Engineer: How does a small protein hold on to an exposed strand edge, where backbone groups need hydrogen bonds and greasy patches lie among charged side chains? That is the problem on this DUF4189 domain-containing protein from Hyphomicrobiales.

The target sequence is MGKAMARFGLKRFLFVLGFMVALGSASAQAQGQFGALSLSPEGAWGYSASFATIDIAQDRAVEECRKYGKGCQIVRVFQNVCVAVARNEDSKNVIVNWVSGYNAAERTRRALANCRNDGGTDCRILKEFCTGDAR

The starting minibinder is ELSFELSLDGGVDVRFSLGDRSYDVYFKVKNRESAEEMLRELKEVIEAFEGEERPSEEISRRFTEIYRRFR

Here is the predicted structure of the unmutated complex.
Amino acid sequence: MGKAMARFGLKRFLFVLGFMVALGSASAQAQGQFGALSLSPEGAWGYSASFATIDIAQDRAVEECRKYGKGCQIVRVFQNVCVAVARNEDSKNVIVNWVSGYNAAERTRRALANCRNDGGTDCRILKEFCTGDAR
Amino acid sequence: ELSFELSLDGGVDVRFSLGDRSYDVYFKVKNRESAEEMLRELKEVIEAFEGEERPSEEISRRFTEIYRRFR
């Protein structure tokens, strides 16, 4: 069973760069775990990574998707994982699959296989990304 | 509505509803025992906030804190 889914984000330096570096270390412990994938019916897409909240991760993914299409909806939120996304090349019958976990090569291979198994033709990797500090 | 899907390869989907919207969050854990205990804690968080319309900063903070103890 598995779904076709894998599923289903110190005050010493007020100087911008120095402060951001210190916050980045603290954020690695408390922030930046969430990302999301958004997709429209005609295949426009957007993603987000490294956000502290589910809401912001979703909003940013939708915002990016809306630059290219209408009707963008959230496909999935991810917490500290790496993702490979595959889609077919037919804008009238868009099939999108994603895979997380595994190593990068395995994610890619599984995402393409899932796209083909769902009936996609000419499947290709659309995007690979990681959320939070996942690698 | 609240449901969980757990796999032995370390993938976990947590599906929940707030208001009339559904959310589906995916993450990875180090082993099955950690996943089961983590899910119990995540369930308590989600149930405590069932009256809300959207995942709050507090829900996200609790998810992150819980995940980091079990990753």
């Amino acid at each position: 069973m598995g779904k076709a889914m894998a599923r289903f984000g110190l005050k010493r330096f007020l100087f911008v760069l120095g402060f951001m570096v210190a916050l980045g270390s603290a954020s690695a412990q408390a922030q930046g775990q969430f990302g999301a994938l958004s997709l429209s019916p005609e295949g426009a897409w957007g993603y987000s990574a490294s956000f502290a909240t589910i809401d912001i991760a979703q909003d940013r993914a939708v915002e990016e998707c809306r630059k290219y299409g209408k009707g963008c909806q959230i496909v999935r939120v991810f917490q500290n994982v790496c993702v490979a996304v595959a889609r077919n090349e037919d804008s009238k019958n868009v099939i999108v699959n994603w895979v997380s976990g595994y190593n990068a090569a395995e994610r890619t291979r599984r995402a393409l296989a899932n796209c083909r198994n769902d009936g996609g033709t000419d499947c290709r990797i659309l995007k690979e990304f990681c959320t939070g500090d996942a690698r | 509505e609240l449901s969980f899907e757990l796999s032995l390869d370390g993938g976990v989907d947590v599906r929940f509803s707030l208001g009339d919207r559904s959310y589906d969050v995916y993450f990875k854990v180090k082993n099955r025992e950690s996943a089961e205990e983590m899910l119990r804690e995540l369930k308590e968080v989600i149930e405590a906030f069932e009256g809300e319309e959207r995942p709050s900063e507090e829900i996200s903070r609790r998810f992150t804190e819980i995940y980091r103890r079990f990753r």

Analyst: All structures and outcomes here are computed, not measured. The binder's third strand pairs with the target through backbone hydrogen bonds, from Asp24 and Tyr26 to target Val77 and Gln79. Its second helix lies against target Gln33, Phe34 and Thr53, and the loop before that helix meets target Asp55 and Asp59. Each candidate is compared with the running best, initially this design.

Engineer: What happens with Val25 to Ser in the binder's pairing strand and Ser60 to Tyr in its second helix?

Analyst: Predicted affinity is about the same, so the starting design stays. Val25 rests on target Ile54 and Val77, whereas serine hydrogen-bonds to Gln79. Ser60 fits against target Phe34 and Thr53 and hydrogen-bonds to the Ile54 backbone; tyrosine keeps only Phe34. The pose changes, so this says little about what fits the original arrangement.

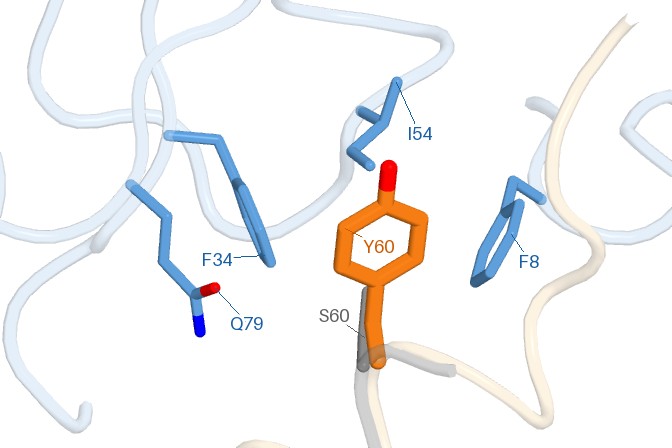
Ser60 to Tyr near target Phe34, Ile54 and Gln79, with the old binder laid onto the new pose, the old side chain gray, the new orange and target residues blue. These views use one predicted model apiece and draw its polar contacts as dashes; the text goes by what most predictions agree on, which may be fewer bonds.

Engineer: And Ser60 to Val with Arg68 to Tyr, farther along that helix?

Analyst: That candidate is a much poorer predicted binder, with no reliable pose. Valine lacks a hydroxyl to offer the target's Ile54 backbone. Arg68 only grazes the target around Gln33, but its replacement could also contribute.

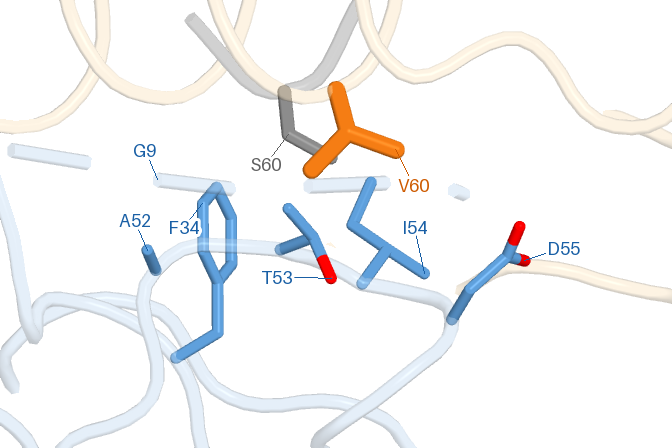
Ser60 to Val, overlaid on the earlier pose, near target Phe34, Thr53 and Ile54.

Engineer: What about Arg54 to Tyr in the loop and Phe63 to Gln in the helix?

Analyst: The calculation strongly disfavors them and gives no trustworthy placement. Tyrosine cannot reproduce Arg54's salt bridges to target Asp55 and Asp59. Phe63 hydrogen-bonds to target Gln79 through its backbone, which glutamine could also do, but losing the ring may disturb helix packing.

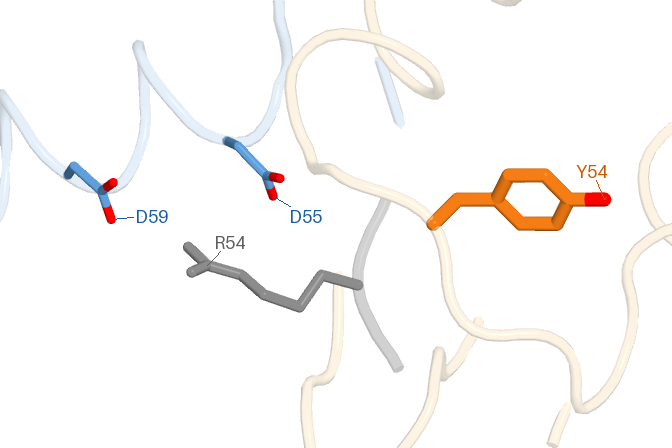
Arg54 to Tyr, overlaid on the earlier pose, beside target Asp55 and Asp59.

Engineer: Suppose the helix takes Ser60 to Asp and Thr64 to Glu.

Analyst: It is predicted to bind worse, and its position is uncertain. The original residues sit against target Phe34, Thr53 and Gln33. Carboxylates are costly to strip of water, and none of those neighbors offers a positive charge in return, which may explain the loss.

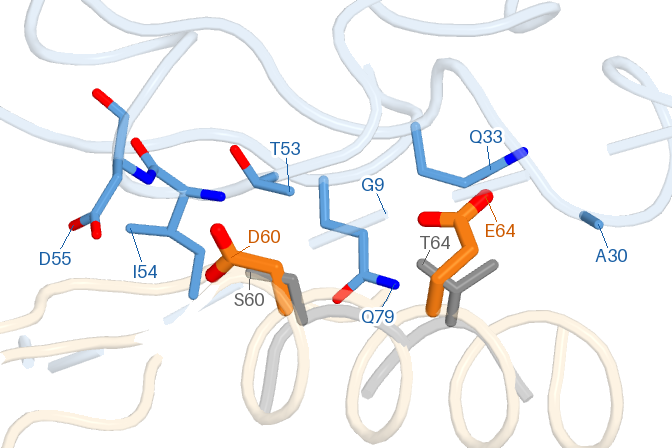
Ser60 to Asp and Thr64 to Glu, overlaid on the earlier pose, near target Gln33, Thr53 and Ile54.

Engineer: How about Glu5 to Trp in the first strand, with Ser60 to Ile?

Analyst: Predicted affinity is far lower, without a dependable pose. Glu5 has no lasting target contact to lose. Isoleucine removes Ser60's hydrogen bond and adds branched bulk, making it a suspect, though tryptophan could affect the binder's fold.

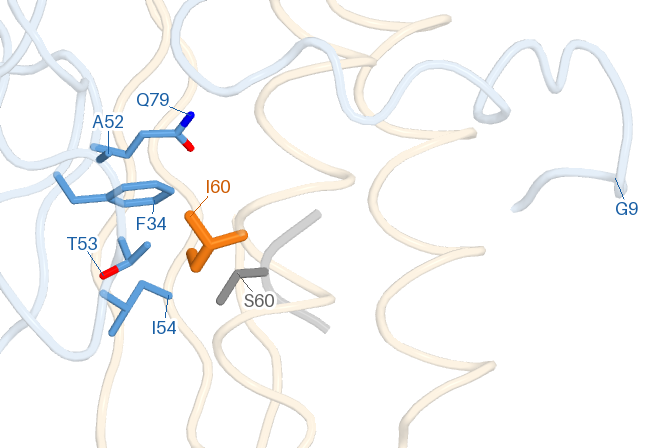
Ser60 to Ile among target Phe34, Thr53 and Ile54.

Engineer: What does Ser60 to Arg do alone?

Analyst: The candidate is predicted to bind much worse, and no convincing pose emerges. This time the loss belongs to position 60. A long, charged side chain probably cannot occupy serine's place beside target Phe34, Thr53 and Ile54.

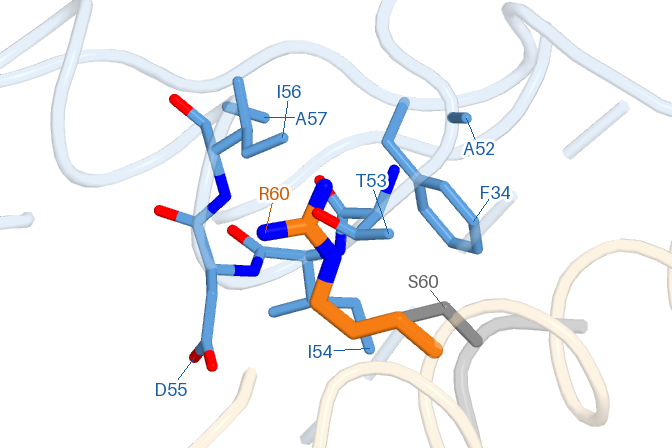
Ser60 to Arg, overlaid on the earlier pose, near target Phe34, Thr53 and Ile54.

Engineer: Take Phe49 to Lys in the first helix and Thr64 to Leu in the second.

Analyst: This is a much better predicted binder and becomes the running best. Neither residue at 49 holds a target contact, and leucine leans on target Gln33 as threonine does. Elsewhere, binder Arg21 gains a salt bridge to Asp59, Ser22's backbone bonds to Gln58 and Phe63 reaches Ile54, while Phe27 leaves Gln79. Contacts at the mutated positions don't explain the gain.

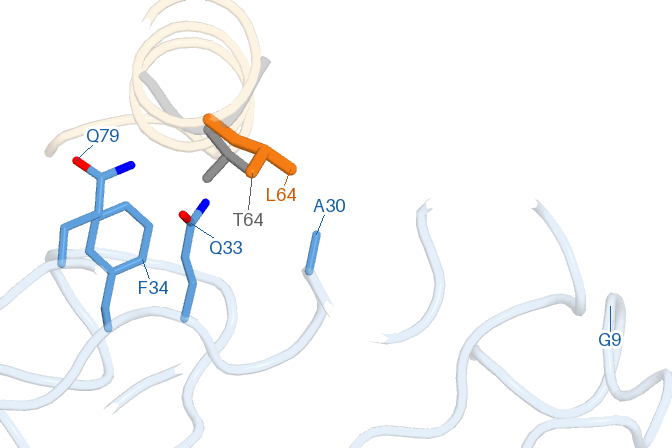
Thr64 to Leu beside target Gln33, Phe34 and Gln79.

Engineer: From there, what about Asp13 to Ser in the second strand, with Leu64 to Thr?

Analyst: Predicted affinity is higher, and this becomes the running best. Surprisingly, serine gives up Asp13's salt bridge and only brushes target Arg76. Thr64 still meets Gln33. The previous candidate's added contacts disappear, while binder Phe27 regains Gln79 and Phe63 settles on Phe34. Neither mutation can be credited alone, but this design evidently needs neither Leu64 nor that salt bridge. Lys49 and Ser13 carry forward.

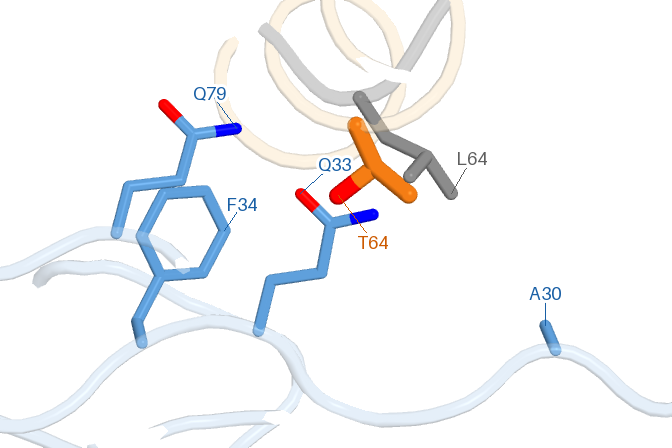
Leu64 to Thr beside target Gln33, Phe34 and Gln79.

Engineer: How do Lys28 to Leu in the pairing strand and Arg54 to Lys fare?

Analyst: Predicted binding is essentially unchanged, so neither is kept. Leucine retains Lys28's contact with target Val81 and adds Gly101. Lys54 loses arginine's salt bridges to Asp55 and Asp59 despite sharing its charge. Binder Arg21 picks up Asp59, perhaps compensating.

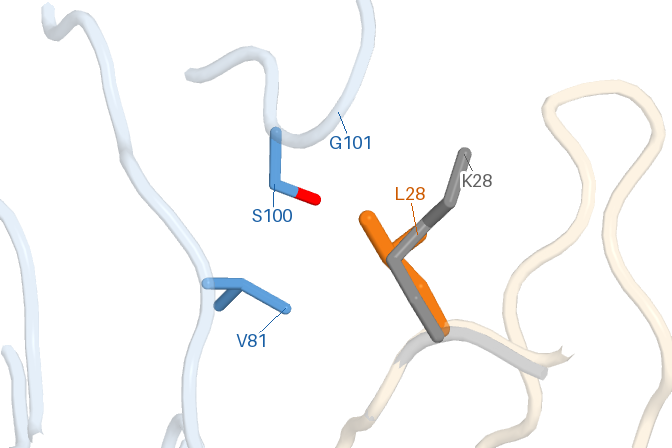
Lys28 to Leu near target Val81, Ser100 and Gly101.

Engineer: And Tyr67 to Met with Arg71 to Tyr, near the binder's C-terminus?

Analyst: The pair is disfavored by the calculation. Tyr67 lies across target Gln79 and Asn80, while methionine keeps only Gln79. Tyr71 just grazes Asn80, replacing an arginine without a stable contact. Binder Arg54 loses its bridge to Asp55, though Tyr26 and Ser56 gain contacts. A flat ring may cover the target's amides better than a flexible chain.

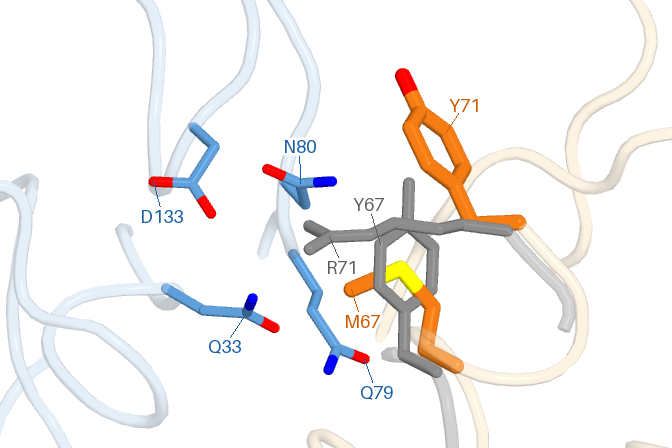
Tyr67 to Met and Arg71 to Tyr near target Gln79, Asn80 and Asp133.

Engineer: What about Glu57 to Thr, early in the second helix?

Analyst: It is predicted to bind worse. Both residues only skim target Thr53, and binder Arg21 even gains a bridge to Asp59, so contacts offer no explanation. Threonine's lower helix propensity is one possibility.

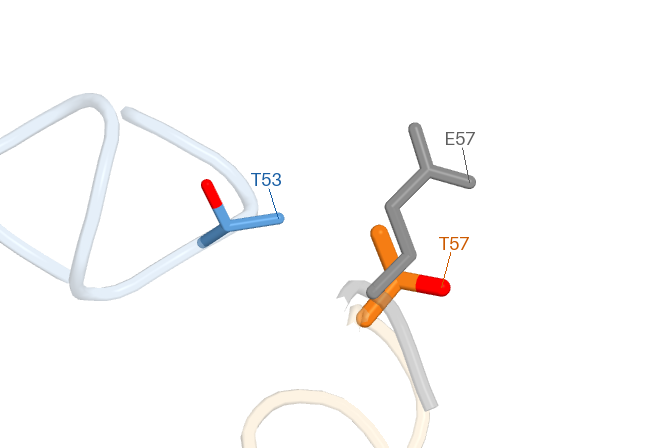
Glu57 to Thr beside target Thr53.

Engineer: Consider Ser60 to Met with Tyr67 to His.

Analyst: Predicted affinity falls steeply. Methionine touches target Phe34, Thr53 and Ile54 but loses serine's hydrogen bond, while histidine keeps Gln79 and Asn80. Binder Arg54 parts from Asp59, and Thr64 from Gln33. The bulkier residue at 60 may displace the helix, though histidine could share responsibility.

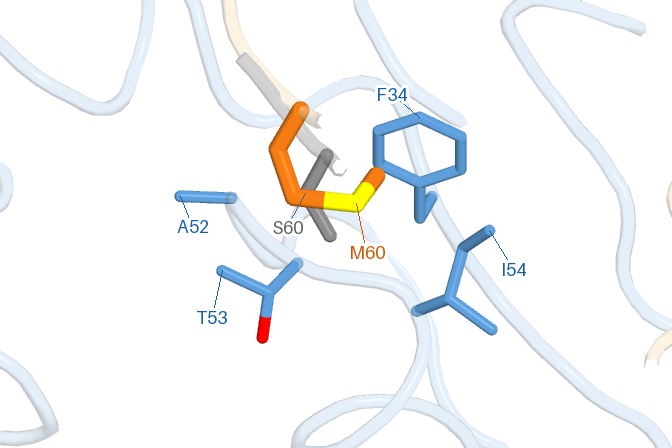
Ser60 to Met among target Phe34, Thr53 and Ile54.

Engineer: What comes of Val25 to Phe with Tyr67 to Phe?

Analyst: They give a far poorer predicted binder. Val25 here rests on target Val77, and phenylalanine also reaches Phe34, Ile54 and Gln79. Phe67 keeps tyrosine's neighbors without its hydroxyl. Touching more residues need not mean fitting better: the ring at 25 may crowd the paired strands.

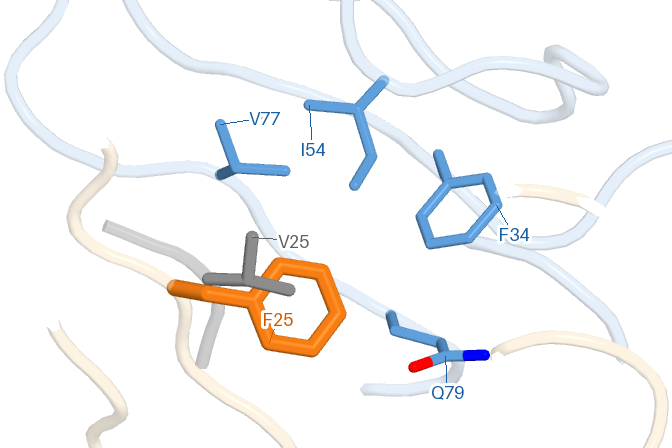
Val25 to Phe among target Phe34, Ile54, Val77 and Gln79.

Engineer: And Asp9 to Leu in a loop, with Phe27 to Tyr in the pairing strand?

Analyst: The calculation disfavors them heavily. Position 9 trades a glancing contact with target Ser100 for one with Tyr102. Phe27 lies against Gln79, whereas tyrosine only brushes Gln79 and Asn80. Binder Lys28 loses Val81 and Arg54 loses Asp59, although Arg21 bonds to Gln58. The added hydroxyl may unsettle the strand, but its effect isn't isolated.

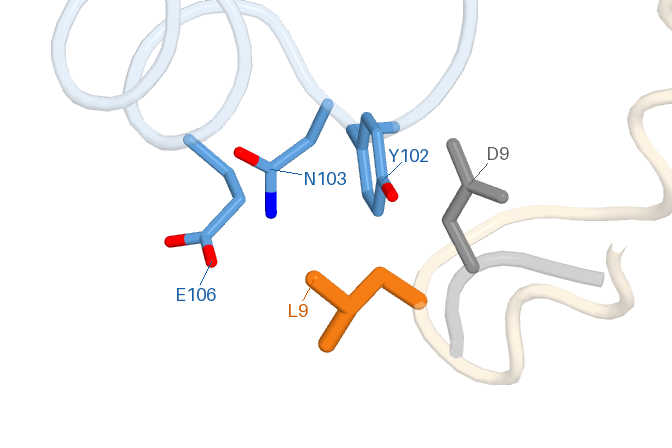
Asp9 to Leu near target Tyr102, Asn103 and Glu106, with the old binder laid onto the new pose.

Engineer: What does Val25 to Tyr do by itself?

Analyst: Predicted affinity is much lower, with no credible pose. Together with the phenylalanine candidate, this suggests that valine's space against target Val77 is too small for an aromatic ring.

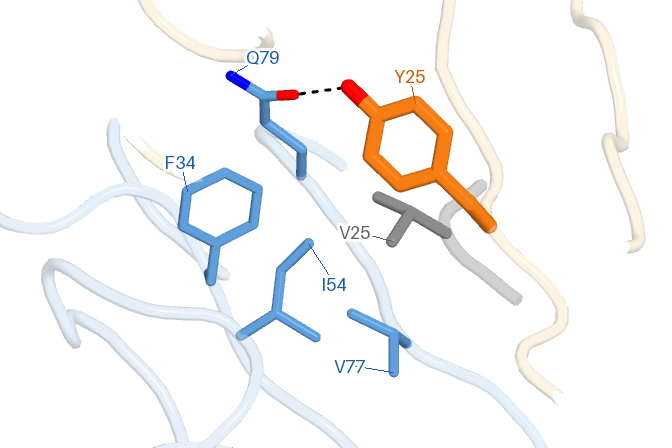
Val25 to Tyr among target Phe34, Ile54, Val77 and Gln79.

Engineer: How about Pro55 to Asp, just before the second helix, with Phe63 to Gln?

Analyst: That candidate is predicted to bind far worse and cannot be placed reliably. Binder Pro55 sits against the target's Asp55, so an aspartate could bring like charges together. Glutamine also removes the ring lying on target Phe34 and Gln79. Both candidates containing Gln63 fare poorly, but each carries another mutation.

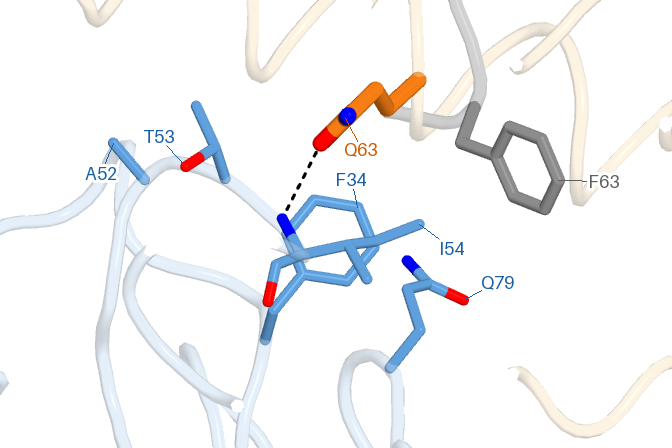
Phe63 to Gln near target Phe34, Ile54 and Gln79.

Engineer: What follows from Asp9 to Glu?

Analyst: Predicted affinity holds level, and the running best stays. Aspartate hardly reaches target Ser100, while the longer glutamate lies against Tyr102 and hydrogen-bonds to it. Binder Arg21 gains Asp59, but Asp24 packs less against Arg76 and Arg54 loses its Asp55 bridge. These changes may cancel.

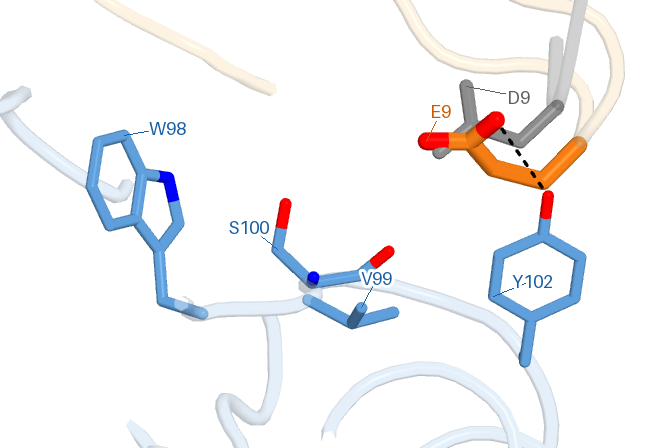
Asp9 to Glu near target Trp98, Ser100 and Tyr102.

Engineer: And Arg68 to Glu in the second helix?

Analyst: It is favored by the calculation and becomes the running best. Arginine only skims the target from Gln29 to Gln33, whereas glutamate hydrogen-bonds to Gln33. A carboxylate is a good acceptor for glutamine's amide, and that defined interaction plausibly explains the gain.

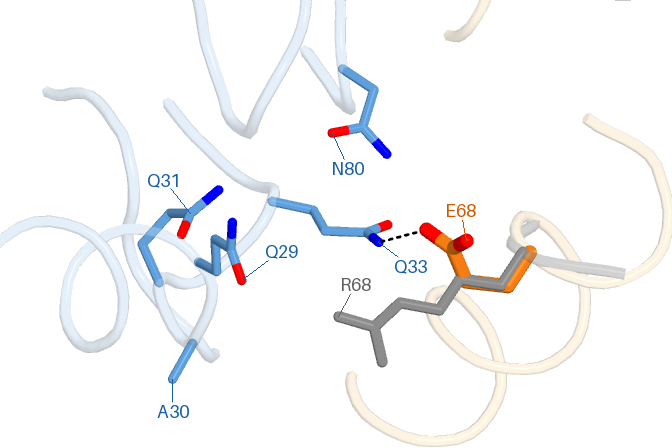
Arg68 to Glu near target Gln29, Gln31 and Gln33.

Engineer: What about Arg21 to Asn and Ser22 to Ala, where the pairing strand begins?

Analyst: The candidate is predicted to bind about as well and isn't adopted. Asparagine loses Arg21's salt bridges to target Asp55 and Asp59, and alanine loses a faint contact with Gln58. Binder Tyr23 and Ser60 also shed contacts, while Pro55 gains Ile54. Exposed salt bridges may contribute little here because water competes for them.

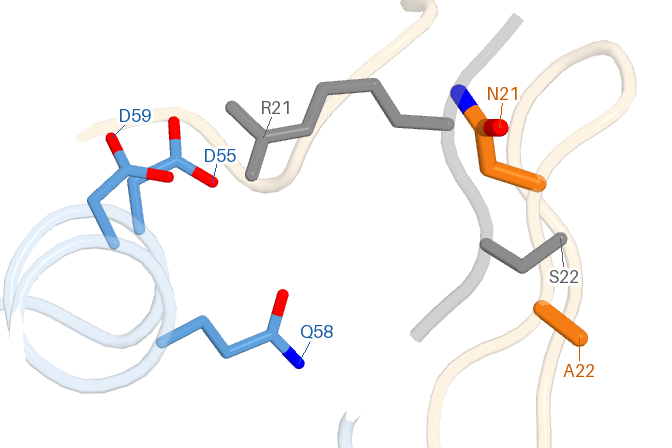
Arg21 to Asn and Ser22 to Ala near target Asp55, Gln58 and Asp59.

Engineer: Which design comes out best overall?

Analyst: The one carrying Asp13 to Ser, Phe49 to Lys and Arg68 to Glu. It is a much better predicted binder than the start, with a confidently modelled interface.

Its sequence is ELSFELSLDGGVSVRFSLGDRSYDVYFKVKNRESAEEMLRELKEVIEAKEGEERPSEEISRRFTEIYERFR

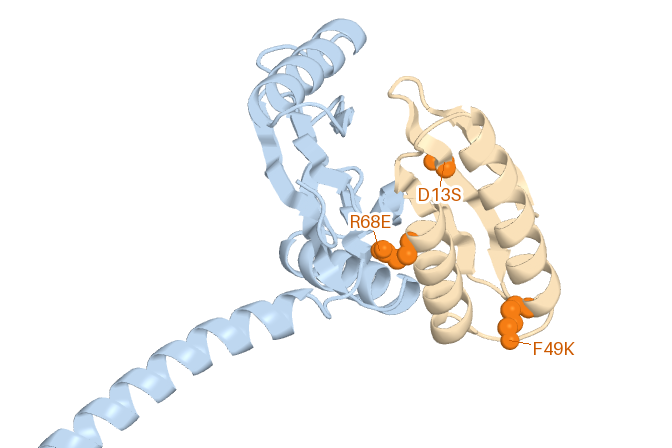
The final complex, with the target pale blue, the binder pale orange and side chains that differ from the start as orange spheres.

Engineer: So what does this target want from a binder?

Analyst: The predictions favor a strand that pairs with target Val77 and Gln79, with a helix seated alongside. On the binder's strand, Asp24 meets target Arg76, compact Val25 fits against Ile54 and Val77, and Tyr26 covers Arg76, Phe78 and Val81. Tyr23 and Phe27 add flanking rings, although Tyr23, Asp24 and Tyr26 are never varied.

On the helix, they favor small, hydrogen-bonding Ser60 at the target's Ile54 backbone, Glu57 near Thr53, and an acceptor, Glu68, for Gln33. Phe63 on Phe34 and Tyr67 over Gln79 and Asn80 look worth keeping, on the evidence of paired mutations. Binder Arg21 and Arg54 complement target Asp55 and Asp59, though each can be replaced in some setting without predicted loss. Lys49 and Ser13 accompany gains that their contacts don't explain.

The calculations argue against aromatic rings at 25 and bulk or charge at 60. Tyr60 breaks even only alongside Ser25 and in a different pose. Above all, they favor side chains that fit the available space over ones that merely touch more of the target.